Case study: a 67-residue minibinder against a phage tail assembly protein

The target is a phage tail assembly protein from unclassified Calothrix; the sequence shown may be one domain of it.

Target sequence: MLTTEFEFTLPRGLMDEERVIHRHGVMRLATAKDEIIVQKDRRTQDSPAYGTLVMFSQVILKLGNLSQITPEQLENLFSFDLSYLREFYDRINQQGNAQIPVICPSCNHKFRQELMLSGEL

Starting binder sequence: QRPRYPDYPFDPEVRERYEARDEALDYVEAGDIEGIRAAAERVKPYLPSFFMFILYNYLLRILREAQ

Structure prediction before any mutation:
Amino acid sequence: MLTTEFEFTLPRGLMDEERVIHRHGVMRLATAKDEIIVQKDRRTQDSPAYGTLVMFSQVILKLGNLSQITPEQLENLFSFDLSYLREFYDRINQQGNAQIPVICPSCNHKFRQELMLSGEL
Amino acid sequence: QRPRYPDYPFDPEVRERYEARDEALDYVEAGDIEGIRAAAERVKPYLPSFFMFILYNYLLRILREAQ
């Protein structure tokens, strides 16, 4: 059976407002809807780091005993834990590293042309 | 050896992505347009990663607005 939820343990842990450390969590596979939500969030345009937190708030199903997982709570992640979660996310999603995202007309023209030369599009 | 999630660091490619991101954001903070341009080129090979994709688009927007 395909696993869609993956357990992780933060190296340092997220400290909440009551100074409780939350380390053990569960992340689900991301979907195209999740990526759309992140791209549509206005805060992503001003801060790619905030876009990262929005994605994690979508896909982290559990983190310790937190009652709610929001981008604002995730702002308190230590830098090392943030780096850990980025790699964890990339590995479990197996994000089609061979695929080139379509971004804009000029960038899209270049990437689309390369794909057509490979015979796939 | 495969990387282990609690035992950072990971393989060199993963470290390079983190370093590229950190460098890019440092140039943005400094307002160094030529640095930002160089950082965008350093990020480009990693675009299959969603997080690198949103970073790259952010850098491109800054460069466009500076023209």

Everything reported here, structures and outcomes alike, is a computed prediction that rests on how a model judges the interface, and nothing has been measured.

The F50Y variant is thought to leave this binder much less able to bind the target. The reference here is the starting design. Its F50, on helix 3, lies against the target's E35, V38, Q39 and M55. Tyrosine keeps the ring and adds a hydroxyl, yet the model no longer settles on a trustworthy placement, so the new contacts are unknown. A plausible reason is that the added polar group suits this largely buried kind of contact poorly. The reference stays as it is.

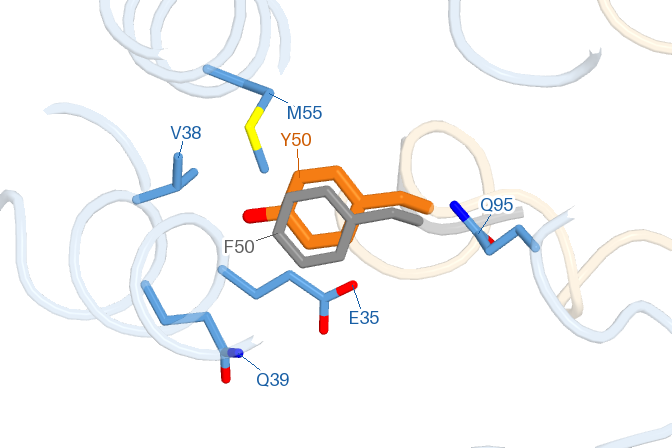
The F50Y edit, with the old side chain in gray, the new one in orange and target residues E35, V38, Q39, M55 and Q95 in blue. In every panel, a dashed line is a polar contact in that particular model; the text goes by what most predictions agree on, which may be fewer bonds.

Swapping in Y18Q/P48A is predicted to leave the binder a weaker binder of the target. In the reference, Y18 on helix 1 uses its side chain to hydrogen-bond to the backbone of the target's S83 and E87, and it also rests against R86. The binder's own P48, in a loop, has no lasting contact. The variant's pose is uncertain. Glutamine is polar but has no ring to lay on R86, which may contribute, though the two edits can't be separated. Neither is kept.

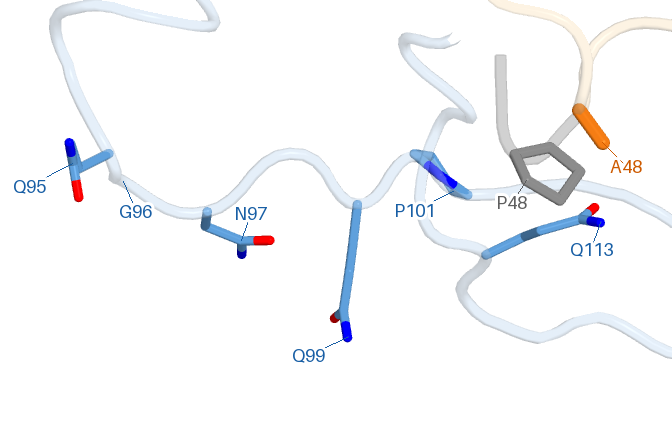
The P48A edit, drawn with target residues Q95, G96, N97, Q99, P101 and Q113.

Y18F/Y58Q in the binder: likely a much poorer binder than the reference. Y18 has the hydrogen bonds just described, and Y58, on helix 3, sits against the target's P48. Phenylalanine keeps the ring at 18 but can't make those side-chain hydrogen bonds; glutamine at 58 gives up a ring. Either loss could matter in this pose, and the pair doesn't show which does. The model offers no reliable arrangement for the variant, and the reference is unchanged.

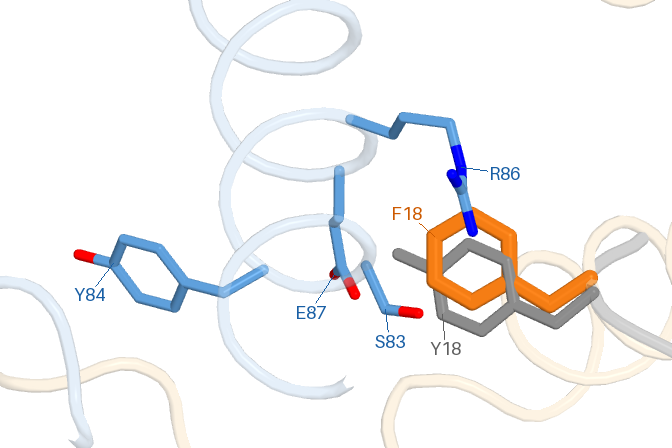
The Y18F edit, laid onto the earlier pose, with target residues S83, Y84, R86 and E87.

Given R21Y, the model would expect binding that is greatly diminished. R21, on helix 1, lies along the target's R86, so two positive charges sit close together. Tyrosine removes that clash of like charges and might have been expected to help. Instead the predicted placement becomes unreliable, and the contacts don't explain why. Relieving an unfavorable charge pair is evidently not enough when the replacement must also fit the surface. R21 remains in the reference.

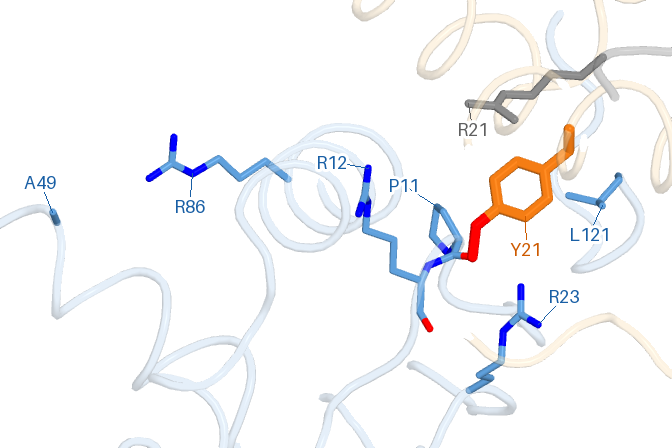
The R21Y edit, with target residues P11, R12, R23, A49, R86 and L121.

For P9N/N57Q, the predicted outcome is a gain of affinity. P9 is in the loop before helix 1 and N57 is on helix 3, and neither has a steady contact in the reference. After the edits, N9 only grazes the target's P101 and Q57 still touches nothing. The binder shifts in its pose, and Y18 loses its hydrogen bond to the backbone of E87. These contacts don't account for the gain, which belongs to the pair and not to either edit alone. Both are carried forward, so N9 and Q57 are now part of the reference.

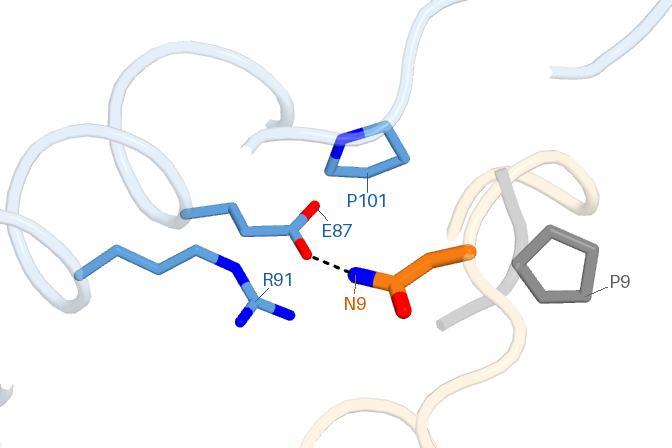
The P9N edit, with the old binder laid onto the new pose and target residues E87, R91 and P101.

The N9D/V14T/Q57N variant is thought to leave this binder less able to bind the target. It makes N9 acidic, restores the original asparagine at 57 and changes V14, a helix 1 residue that sits against the target's E87. D9 loses the faint touch on P101, N57 has no contact, and T14 merely brushes E87 as the pose shifts. Threonine is close to valine in size but more polar, which may weaken the packing. With three edits together, the blame can't be assigned here. The reference keeps N9, V14 and Q57.

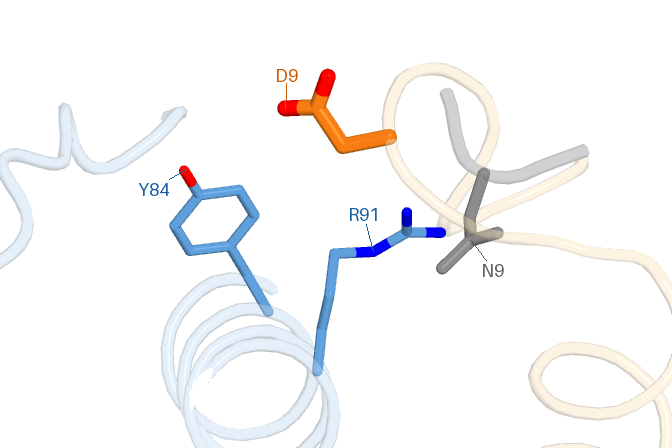
The N9D edit, with the old binder laid onto the new pose and target residues Y84 and R91.

Swapping in R4L/F50Y is predicted to leave the binder a much weaker binder of the target. R4, in the N-terminal loop, has no steady contact, while F50 still fills its place against the target's E35, V38, Q39 and M55. The variant has no dependable pose. Since F50Y alone gave a similarly large predicted loss in the starting design, the added hydroxyl is the likelier cause, although R4L can't be cleared. Both edits are dropped.

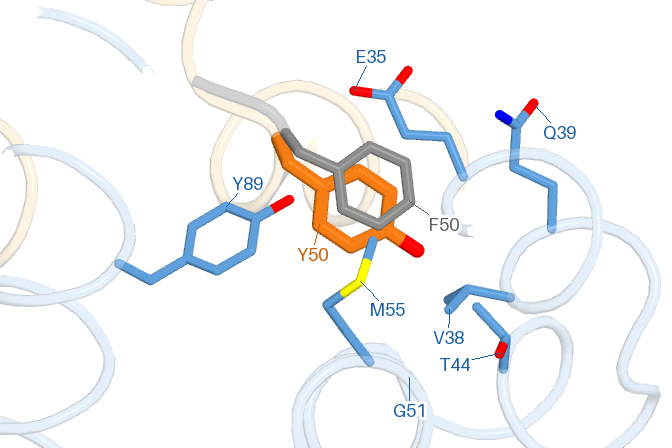
The F50Y edit, laid onto the earlier pose, with target residues E35, V38, Q39, T44, G51, M55 and Y89.

V14T in the binder: likely a much poorer binder than the reference. This time the edit stands alone. V14 contacts the target's E87 from helix 1, and with threonine the model can't place the interface with confidence. The swap barely changes the side chain's size, so the added polarity is a reasonable suspect. The result also suggests that V14T could by itself account for the loss seen when it came with N9D and Q57N. Valine stays.

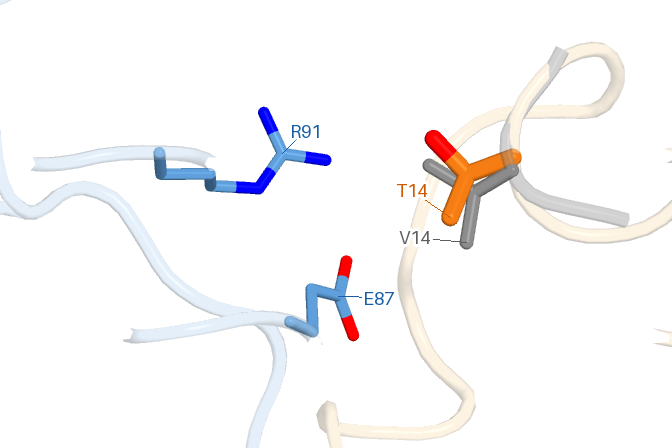
The V14T edit, laid onto the earlier pose, with target residues E87 and R91.

Given F50Q, the model would expect binding that is greatly diminished. F50 is again the residue resting on the target's E35, V38, Q39 and M55. Glutamine replaces its apolar ring with a flexible chain ending in a polar amide, and the predicted complex becomes uncertain. The likely reason is lost hydrophobic packing, with nothing to show that the amide finds a partner in return. The reference keeps F50.

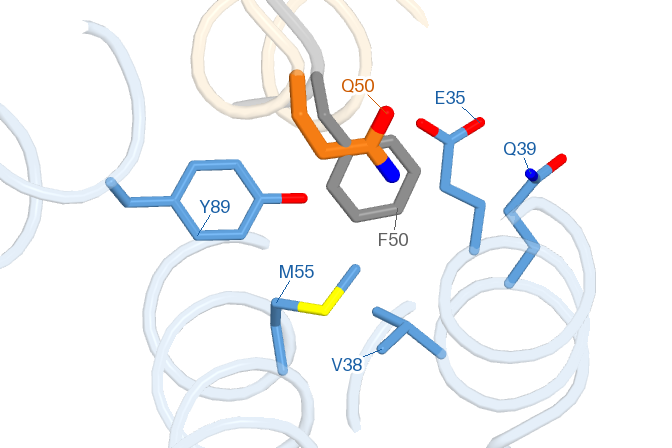
The F50Q edit, laid onto the earlier pose, with target residues E35, V38, Q39, M55 and Y89.

For D22M, the predicted outcome is a gain of affinity. D22 is on helix 1 and has no steady contact with the target; neither does M22. The pose shifts, and Y18's firmer packing on the target's S83 is reduced to a light touch. The listed contacts therefore give no reason for the improvement, and it would be unsafe to read it as a new hydrophobic contact. As a single edit, though, D22M can be credited with the predicted gain. M22 joins the reference.

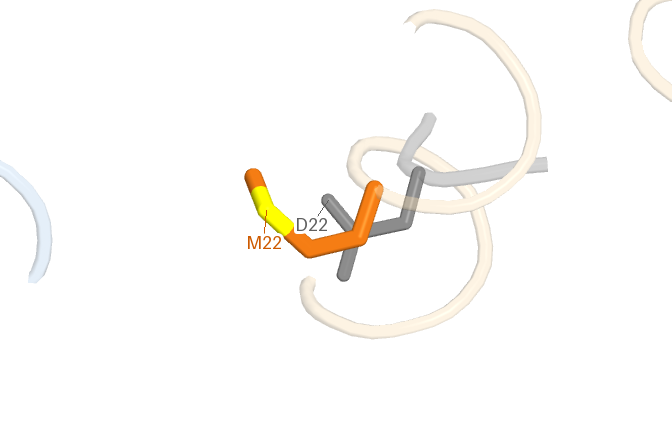
The D22M edit, with no target residue close enough to be drawn.

The Q1H/F50S variant is thought to leave this binder much less able to bind the target. Q1, at the start of the chain, only skims the target's L121. F50 has far more at stake, with its contacts to E35, V38, Q39 and M55. Serine is small and polar, so it probably leaves much of that space empty. The pose can't be trusted, and the edits weren't tested apart, but the change at 50 is the larger disturbance. The reference doesn't change.

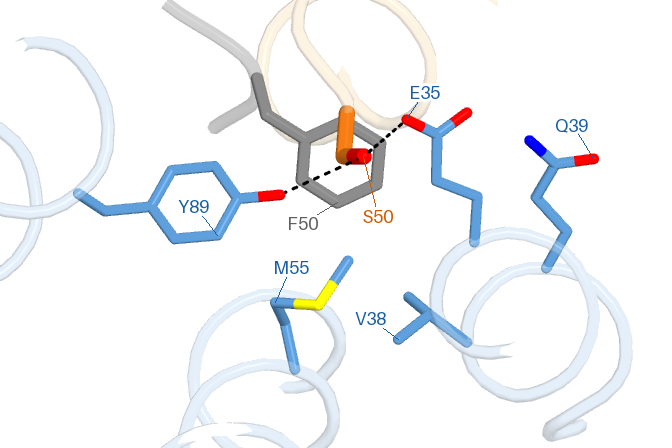
The F50S edit made alongside Q1H, with target residues E35, V38, Q39, M55 and Y89.

Swapping in Y18H/R21K/P48R is predicted to leave the binder a much weaker binder of the target. In the reference, Y18 lightly touches the target's S83, R21 lies along R86 despite the like charges, and the binder's P48 grazes Q94. Lysine keeps the positive charge near R86, so that unfavorable pairing is probably not relieved. No firm pose emerges, and the three edits can't be told apart. All are set aside.

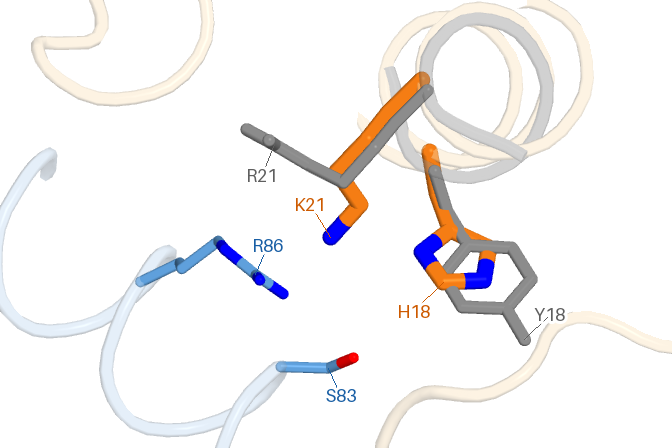
The Y18H and R21K edits, laid onto the earlier pose, with target residues S83 and R86.

Y5L/F50S in the binder: likely a much poorer binder than the reference. Y5, in the N-terminal loop, makes no steady contact, whereas F50 covers the target's E35, V38, Q39 and M55. Serine again takes away nearly all of the large apolar side chain, which is the more probable source of the loss. The interface can't be modelled confidently. Y5 and F50 both stay.

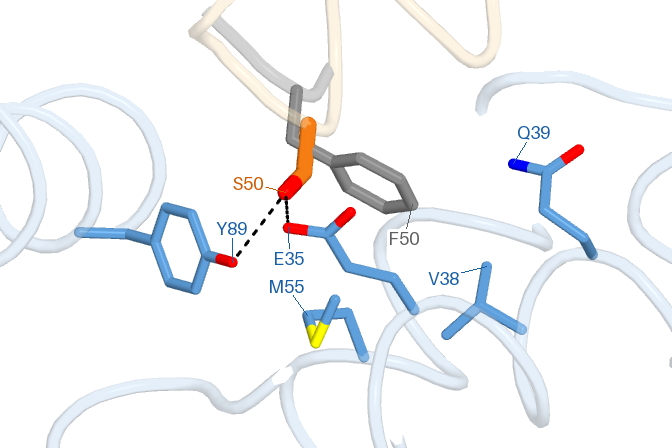
The F50S edit made alongside Y5L, with target residues E35, V38, Q39, M55 and Y89.

Given R4P/F50L/Y58G, the model would expect binding that is greatly diminished. R4 has no lasting contact, F50 holds its usual four target residues, and Y58 sits against the target's P48. Leucine is apolar but smaller than phenylalanine and has no ring; glycine removes the side chain at 58 altogether. Lost packing at either site is a fair inference, but this variant, whose pose is unclear, doesn't show how leucine would fare alone. The reference stands.

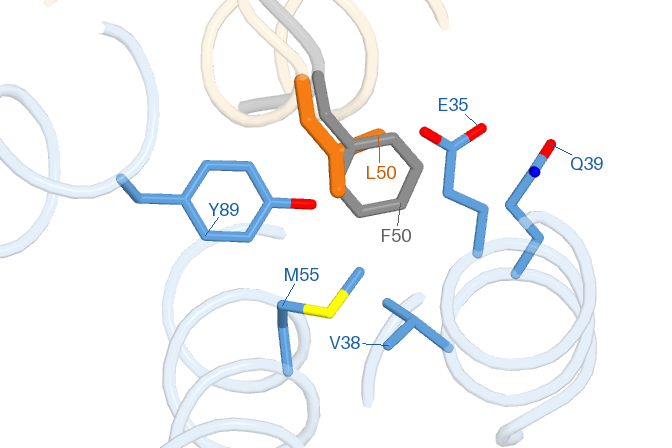
The F50L edit, laid onto the earlier pose, with target residues E35, V38, Q39, M55 and Y89.

For Y18M/R21W/P48R, the predicted outcome is a gain of affinity. M18 now packs against the target's S83, where Y18 had only a light touch. W21 replaces an arginine crowded by R86 with a broad ring system that reaches the target's P48 and T52 as well as R86. R48 merely grazes Q94, as the binder's proline did. The pose shifts too: F10 gains contact with F80, Y58 gains a side-chain hydrogen bond to the backbone of D46, and I54 loses its contact with G51. Greater apolar contact around positions 18 and 21 probably helps, but the edits share the credit. All three enter the reference.

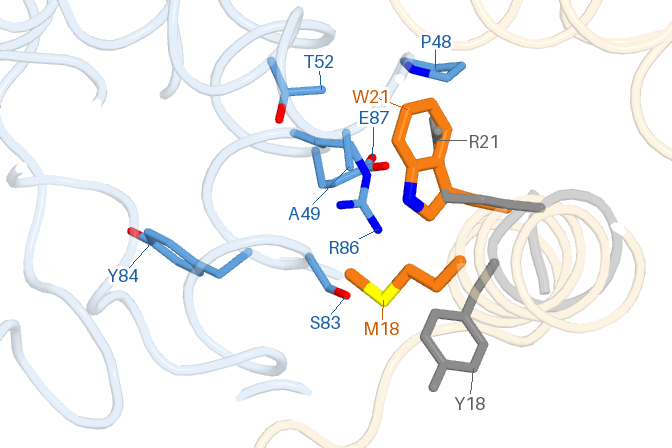
The Y18M and R21W edits, with target residues P48, A49, T52, S83, Y84, R86 and E87.

The Y58E variant is thought to leave this binder much less able to bind the target. Y58 now both hydrogen-bonds to the backbone of the target's D46 and lies against P48. Glutamate has no ring to cover that proline, which may explain the loss, and the model finds no convincing pose for it. Because this is a single edit, the predicted harm can be laid to position 58. Tyrosine stays.

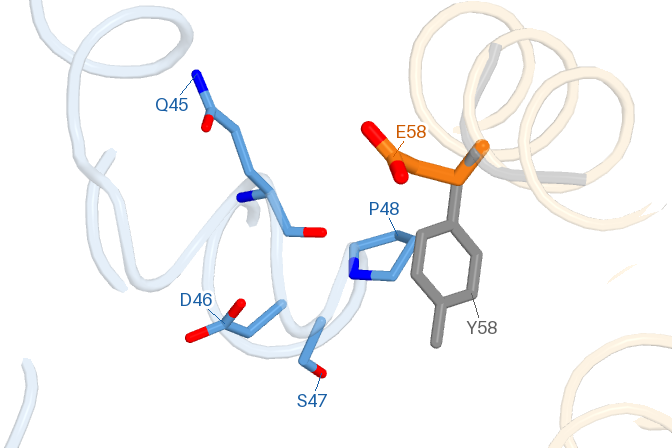
The Y58E edit, laid onto the earlier pose, with target residues Q45, D46, S47 and P48.

Swapping in P6F/N9P/Y58W is predicted to leave the binder about as good a binder of the target. F6 loses a faint touch on R12. P9 gains a backbone-to-backbone hydrogen bond with I103 and sits against P105. W58 hydrogen-bonds to the backbone of Q45 and covers D46, S47 and P48. Elsewhere, Y8 leaves F80 for P105, D11 meets K110, and R61 hydrogen-bonds to Q45. Contacts gained and lost may roughly offset each other. None of the edits is adopted.

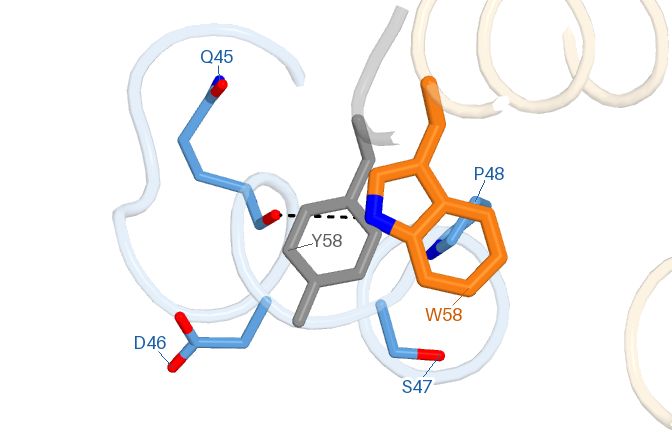
The Y58W edit, with target residues Q45, D46, S47 and P48.

P6L/Y8M/R48L in the binder: likely on par with the reference. L6 loses the slight contact with the target's R12. Y8, a loop residue, rests on P11 and F80, while M8 keeps only a light touch on F80. L48 grazes Q94 just as R48 did. The contacts don't show what makes up for the weaker packing at 8. The edits are not carried forward.

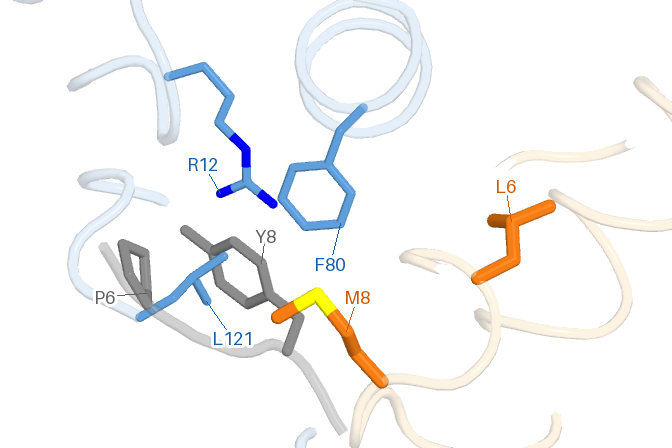
The P6L and Y8M edits, with the old binder laid onto the new pose and target residues R12, F80 and L121.

The best design overall is the one reached with Y18M/R21W/P48R, which also carries P9N, N57Q and D22M. It is predicted to bind much better than the starting design.

Final binder sequence: QRPRYPDYNFDPEVRERMEAWMEALDYVEAGDIEGIRAAAERVKPYLRSFFMFILYQYLLRILREAQ

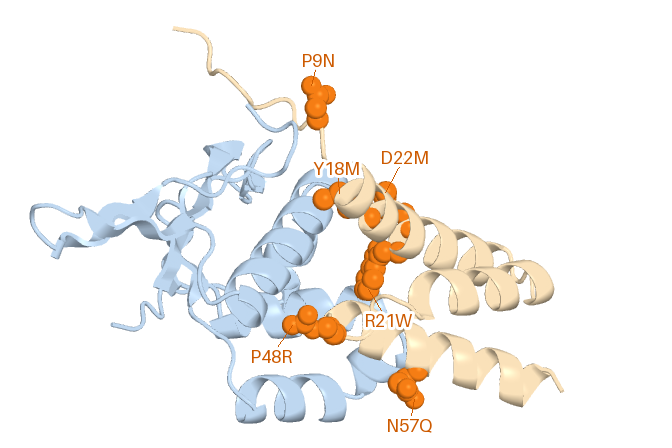
The whole final complex, with the target in pale blue, the binder in pale orange and the side chains that differ from the start as orange spheres.

What the predictions favor for this target is a mostly apolar helical face with a few well-placed polar contacts. Position 50 is the clearest case: keep phenylalanine against E35, V38, Q39 and M55. Tyrosine and glutamine each fail there alone, and serine and leucine fail in company. Beside it, F51 spans T52, M55, F56, R86 and Y89, while I54 and L55 rest on P48; these three were never varied, so their importance is inferred from contacts only.

Position 14 favors valine against E87, and even threonine is predicted to be costly. Position 58 favors a large aromatic side chain that can also hydrogen-bond to the backbone near Q45 and D46. Tyrosine serves, tryptophan is tolerated in combination, and glutamate should be avoided.

At 18 and 21, methionine and tryptophan do well together, against S83 and against P48, T52 and R86. Their separate shares are unknown, and tyrosine at 21 failed in an earlier background, so not just any aromatic will do. Around the edge, R17 pairs with E87, S49 hydrogen-bonds to D90, and R61 hydrogen-bonds to the backbone of Q45. These are worth keeping, though none was tested.

Finally, D22M, and P9N with N57Q, are predicted to help without contacts that explain it. Positions away from the interface are worth exploring, but their benefit is best treated as an open question.